# Fitting a minibinder to a hemerythrin-like domain

This site on a hemerythrin-like domain-containing protein poses a problem of mixed chemistry. Its helices display valine, leucine and phenylalanine beside lysine, arginine and glutamate, so a binder meets oily and charged surfaces close together. All structures and binding effects here are computed rather than measured, and may be mistaken.

Target sequence: MYGIEILVDEHKNIVEFCKSMKSMCCSIIEGEDADANLVRECVSFGKTYADHLHHGKEEKILFKIMLEKLGPVADKLIRNGMLVEHDLGRLHMNELLEAADRYEKDPSTANKLDIITNASGYATLLNRHIGKEDEVVYTFAERALSAEDKERVDVETKEFDNDPENKANVAKYLEWFEGFRRKYPAR

Starting binder: GFMERASRRVSRILPDWKPEDIRALLDLLRDLYRDTDSVSALRYLLRYVVAEPYVDGVLSVVLDEMQ

Modelled complex:
């Protein structure tokens, strides 16, 4: 179904972003100064591209329809698993932003460690989360949703992506991401 | 078949679950395994759907009865 194909394509970008964040953390451990402004830009990508745009389509469209239609087992998988893991990702990005602000004012080893902990923690969490979404959750949705409900997901996903503000943000953050991955290629 | 045998065994592991919910779980696990051939996929789903002490027990029944 189209709605899942789009989400899987976005997963590819988020995985590469996570690899580049880990590479940035490796460079900091090896002696490069942490760049608080670059870290804030990573947080902006995480909050907009990965969260508002990507998780937004999952939570407002795909998971919402699954919760309405697929019964108590789907309810537990989504509420206890997927939404919790999304909230953990949000926590890492909030803590990363605060760590960047503290480091800029006081570039101590402890504040630098908080940048590394949250950037690397987000990367590890999201990579594992995405792998299981692709393997388990999306497989379940493809098999269990009716043709009618799959069409609802596809139509609402197209409407979400055709919103001019959303399209502009996708273009902006993918352009930023190409620069980021060139600076910190996956190791 | 599978549903009859697995339901009976899983009911003993999850005695507080309604029979229809056990059948829905087993349908999903069977179909997920057929689609993915992945024990880790089954364990992932079970971790969020059942309480942690029962994950390995339910997984073992499903894999056993699918043979």

The binder has 67 residues, and every higher residue number below belongs to the target. Each variant makes one change to the reference, the best design so far.

## Binder helix 2 and the following loop

Does the Asp21Glu variant bind the target less well than the reference?

Prediction: No, just as well. Both acids only graze the target's Pro72 and Val73, so the extra length adds no real packing. Asp21 stays.

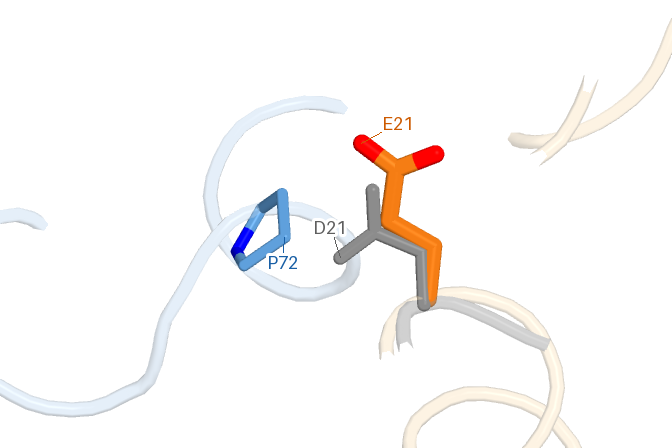
Asp21Glu near target Pro72, with the old side chain gray, the new one orange and the target's residues blue. Each close-up shows one of several predicted models, with close polar atoms joined by dashes; the text goes by what most predictions agree on, which may be fewer bonds.

Is the Asp31Leu variant a stronger or weaker binder than the reference?

Prediction: Neither, about on par with it. Leucine rests against target Arg143 as aspartate does, suggesting that the negative charge is dispensable here. The change is not kept.

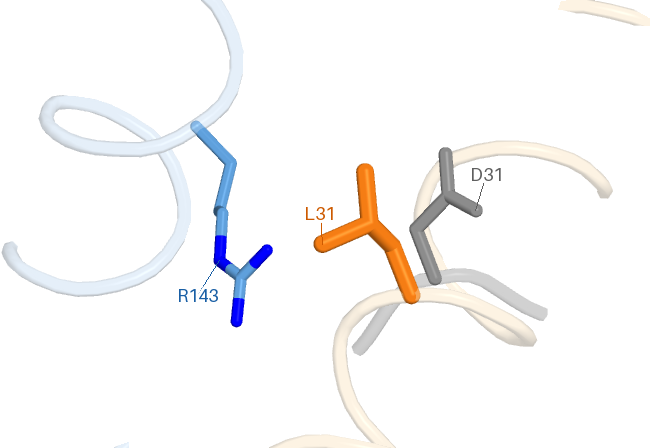
Asp31Leu beside target Arg143.

Would the Ser38Asn variant bind better or worse than the reference?

Prediction: Neither; about the same. In the loop, asparagine's amide takes over the hydrogen bond that serine's hydroxyl makes to target Glu135. Ser38 stays.

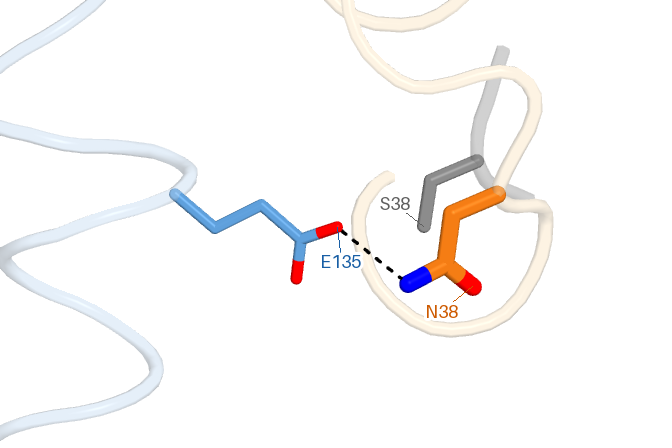
Ser38Asn beside target Glu135.

Imagine a binder that differs from the reference only by Asp21Phe. How would its affinity compare?

Prediction: Lower affinity. Aspartate lightly brushes target Pro72 and Val73, but the phenylalanine variant cannot be placed reliably, so no contacts explain the loss. Since glutamate is tolerated, this position may prefer a polar side chain to a bulky ring.

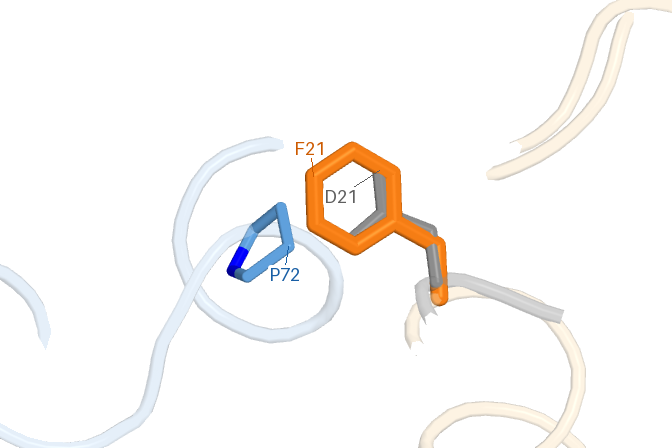
Asp21Phe near target Pro72.

What does Leu25Lys do to the interaction with the target?

Prediction: It loosens the interaction greatly. Leucine lies against target Val73, and the lysine variant has no dependable bound model. A charge may be costly beside that nonpolar surface, or may unsettle the binder's own fold. The starting design remains the reference.

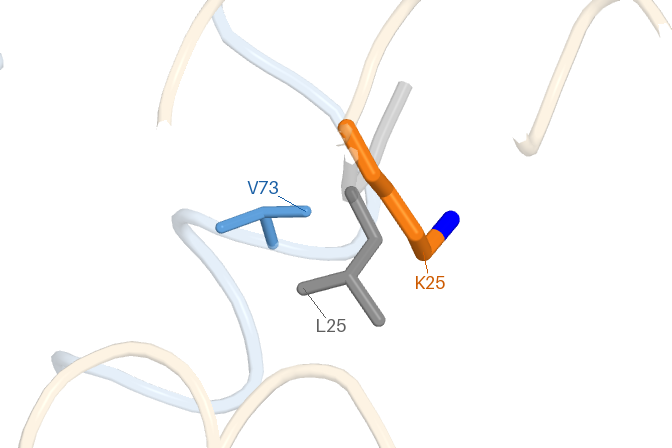
Leu25Lys near target Val73.

## Around the target's glutamates and Arg143

Does the Ala41Val variant bind less well than the reference?

Prediction: No, just as well. Alanine in helix 3 sits against target Glu135, whereas branched valine only skims Glu135 and Val136. The binder also loses Asp35's contact with Thr139 and the hydrogen bonds from Ser38 to Glu135 and Ser40 to Lys132, which suggests that these contribute little. Ala41 stays.

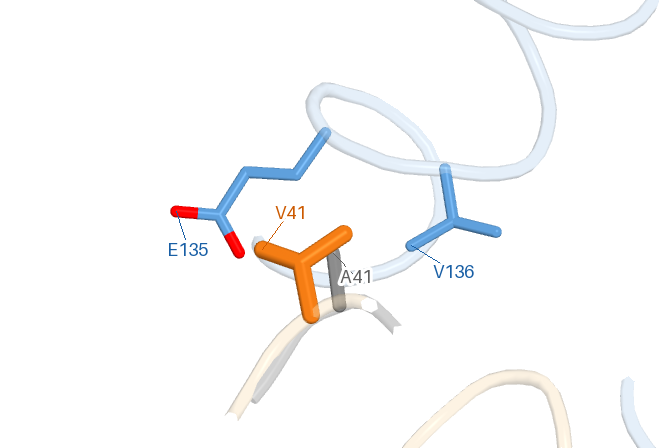
Ala41Val with target Glu135 and Val136.

Is the Asp31Ala variant a stronger or weaker binder than the reference?

Prediction: Neither, about level with it. Even alanine keeps this helix 2 position in contact with target Arg143. An acid, a leucine and a methyl group all serve, so the position appears permissive. Asp31 stays.

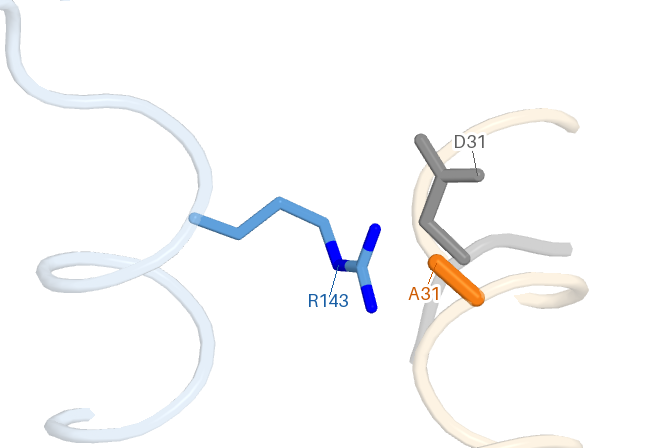
Asp31Ala beside target Arg143.

Would the Tyr44Phe variant bind better or worse than the reference?

Prediction: Neither; about the same. Either ring on helix 3 meets target Met82, Lys132 and Val136. Removing the hydroxyl costs the hydrogen bond to Glu85, and binder Tyr48 loses its backbone hydrogen bond with Asn80. Neither bond seems essential, and the reference is unchanged.

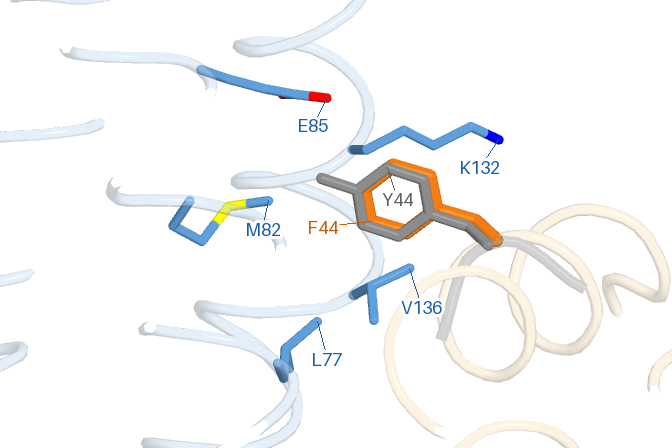
Tyr44Phe among target Leu77, Met82, Glu85, Lys132 and Val136.

## Along binder helix 3

Imagine a binder that differs from the reference only by Val49Phe. How would its affinity compare?

Prediction: Much lower affinity. Valine nestles against target Val73 and Lys76. The variant yields no trustworthy bound structure, but a plausible reading is that the ring is too large for this space.

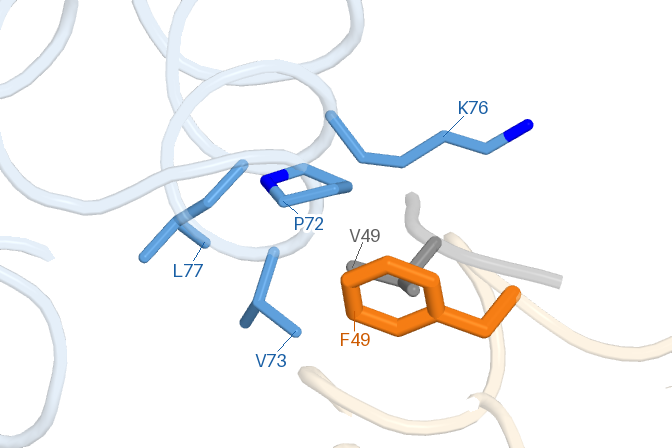
Val49Phe with target Pro72, Val73, Lys76 and Leu77.

What does Val49Glu do to the interaction?

Prediction: It loosens the interaction. Glutamate could in principle pair with target Lys76, yet its placement is uncertain. Trading valine's nonpolar contact for a partly buried charge probably costs more than any pairing returns. Val49 stays.

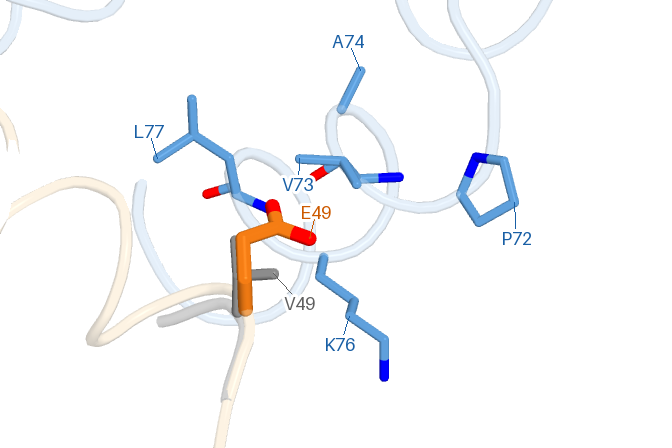
Val49Glu laid onto the earlier design's pose, with target Val73, Lys76 and Leu77.

Does the Tyr44Asp variant bind less well than the reference?

Prediction: No, it binds better. Aspartate still touches target Lys132 but gives up Met82, Val136 and the hydrogen bond to Glu85, and it sits near the like charge of Glu135. Binder Tyr48 trades its contacts with Asn80 for packing against Met82, Glu85 and Lys132, while Ser40 loses its hydrogen bond to Lys132.

The gain may come from placing an acid beside that lysine, from leaving Tyr48 room to settle, or both. This variant becomes the reference.

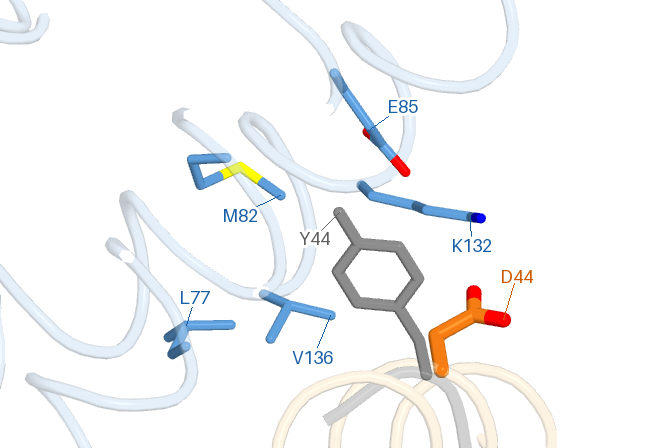
Tyr44Asp among target Leu77, Met82, Glu85, Lys132 and Val136.

Is the Val49Arg variant a stronger or weaker binder than the new reference?

Prediction: Far weaker. Valine now lies against target Lys76 and Leu77, and arginine leaves the binding arrangement unresolved. With phenylalanine and both charges disfavored, the position seems to need a compact nonpolar side chain. Val49 stays.

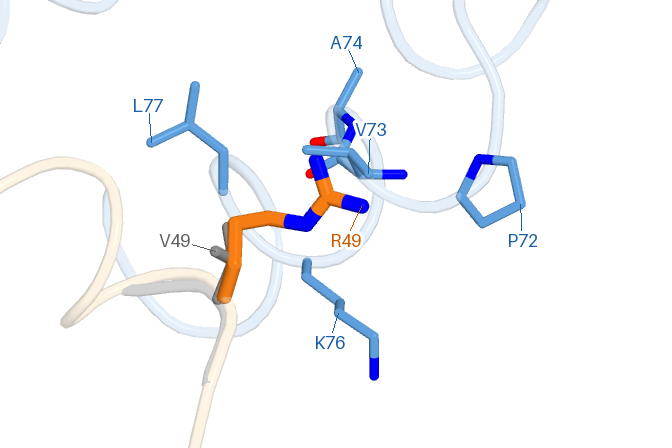
Val49Arg laid onto the earlier design's pose, with target Val73, Lys76 and Leu77.

## Across the face of binder helices 2 and 3

Would the Ala24Val variant bind better or worse than the reference?

Prediction: Far better. Alanine in helix 2 hardly reaches target Val73, whereas valine presses against both Val73 and Phe140. Its added methyl groups probably fill a hydrophobic gap, outweighing the loss of Leu25's contact with Val73 and those of Leu32 and Asp35 with Thr139. Val24 joins Asp44 in the reference.

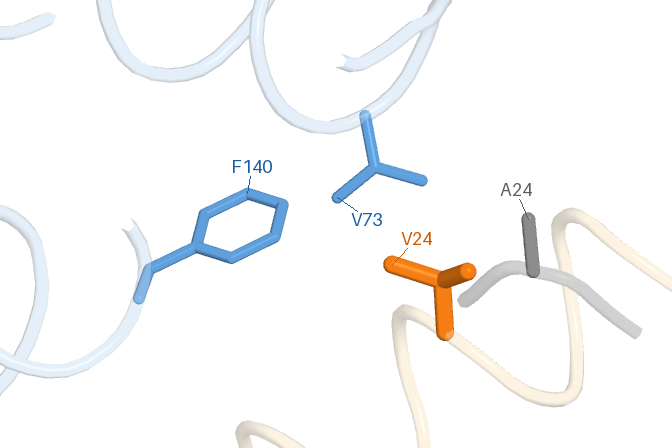
Ala24Val with target Val73 and Phe140.

Imagine a binder that differs from the reference only by Tyr48His. How would its affinity compare?

Prediction: Comparable affinity, roughly unchanged. Histidine in helix 3 keeps tyrosine's packing against target Leu77 and Gly81, its backbone hydrogen bond with Asn80 and its hydrogen bond to Lys132. It loses the packing against Met82, Glu85 and Lys132 and the hydrogen bond to Glu85. A smaller polar ring apparently suffices, but Tyr48 stays.

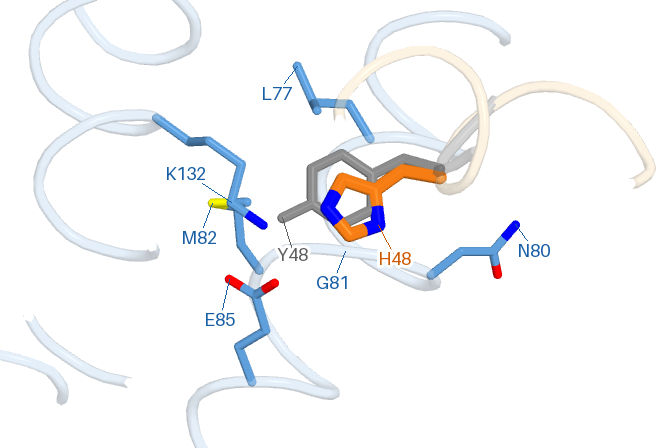
Tyr48His among target Leu77, Asn80, Gly81, Met82, Glu85 and Lys132.

What does Asp35Arg do to the interaction?

Prediction: It tightens the interaction. In the reference, this helix 2 aspartate has no lasting contact with the target. The longer arginine lies against Thr139 and forms hydrogen bonds to it and to the backbone of Glu135. Binder Asp27 also gains a salt bridge with Arg143. Arginine's reach and hydrogen bond donors likely help, and the change is carried forward.

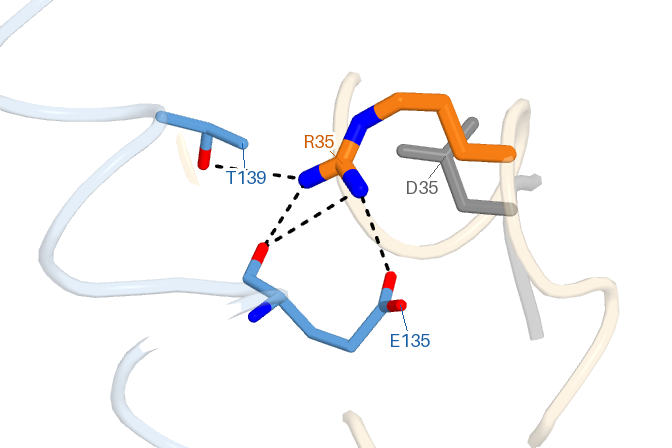
Asp35Arg with target Glu135 and Thr139.

Does the Ala41Leu variant bind less well than the reference?

Prediction: No, just as well. Alanine now makes no consistent contact, while leucine extends from helix 3 to target Glu135. Resting a hydrocarbon against a charged residue may offer little benefit. Ala41 stays.

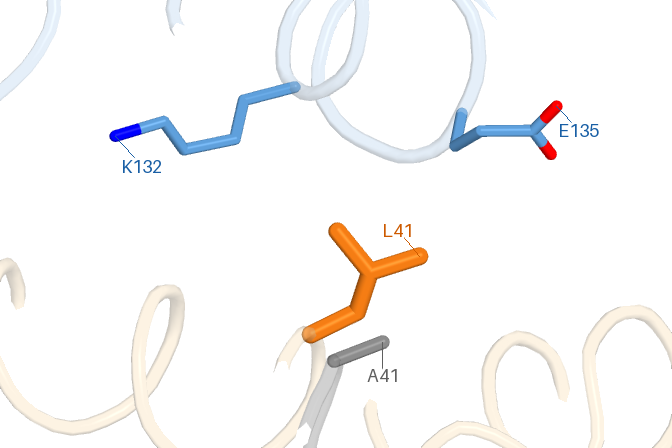
Ala41Leu with target Lys132 and Glu135.

Is the Tyr48Ala variant a stronger or weaker binder than the reference?

Prediction: Weaker. Tyrosine covers target Leu77, Gly81, Met82, Glu85 and Lys132 and forms a hydrogen bond to Glu85. Alanine offers only a backbone hydrogen bond with Asn80, and binder Asp44 loses its packing against Lys132. Because histidine is tolerated, the missing ring is the likely cause. Tyr48 stays.

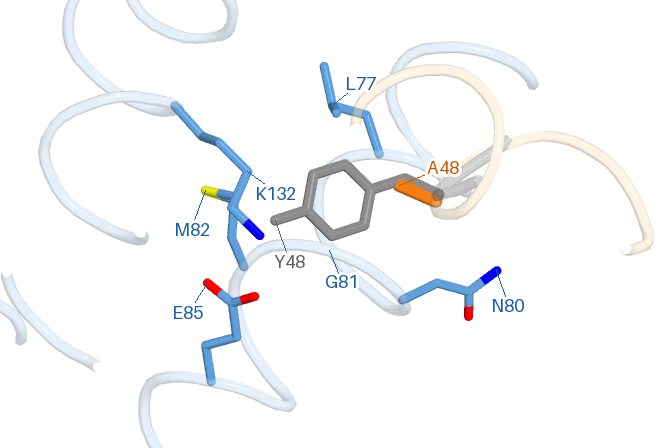
Tyr48Ala among target Leu77, Asn80, Gly81, Met82, Glu85 and Lys132.

## The whole interface

The best design combines Ala24Val, Asp35Arg and Tyr44Asp. It is predicted to bind far better than the start, and its interface is modelled with confidence.

Final binder: GFMERASRRVSRILPDWKPEDIRVLLDLLRDLYRRTDSVSALRDLLRYVVAEPYVDGVLSVVLDEMQ

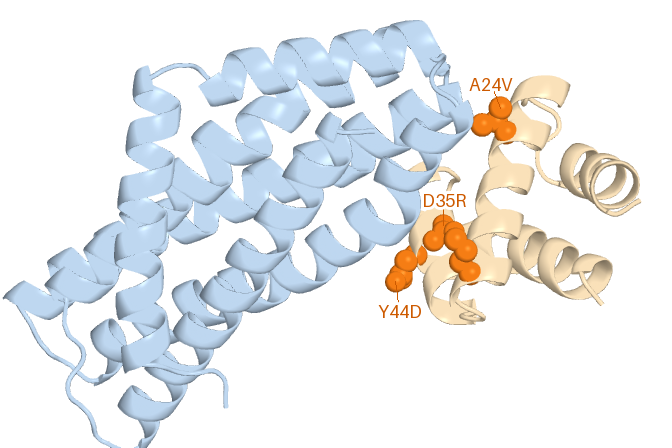
The final complex, with the target pale blue, the binder pale orange and side chains that differ from the start as orange spheres.

The predictions favor a closely fitted nonpolar center. Binder Val24 meets target Val73 and Phe140, while Val49 meets Lys76 and Leu77. Position 48 favors a ring, tyrosine or histidine, over Leu77 and Gly81. Binder Trp17, Leu28, Leu32 and Leu45 add packing, though no variant tests them.

Around that center, the predictions favor arginine at 35, reaching target Glu135 and Thr139, and aspartate at 44, which forms salt bridges with Arg128 and Lys132 in the final model. Binder positions 31, 38 and 41 tolerate the changes tried without gaining from them. The choices to avoid, on these predictions, are phenylalanine at 21, lysine at 25, alanine at 48, and bulk or charge at 49.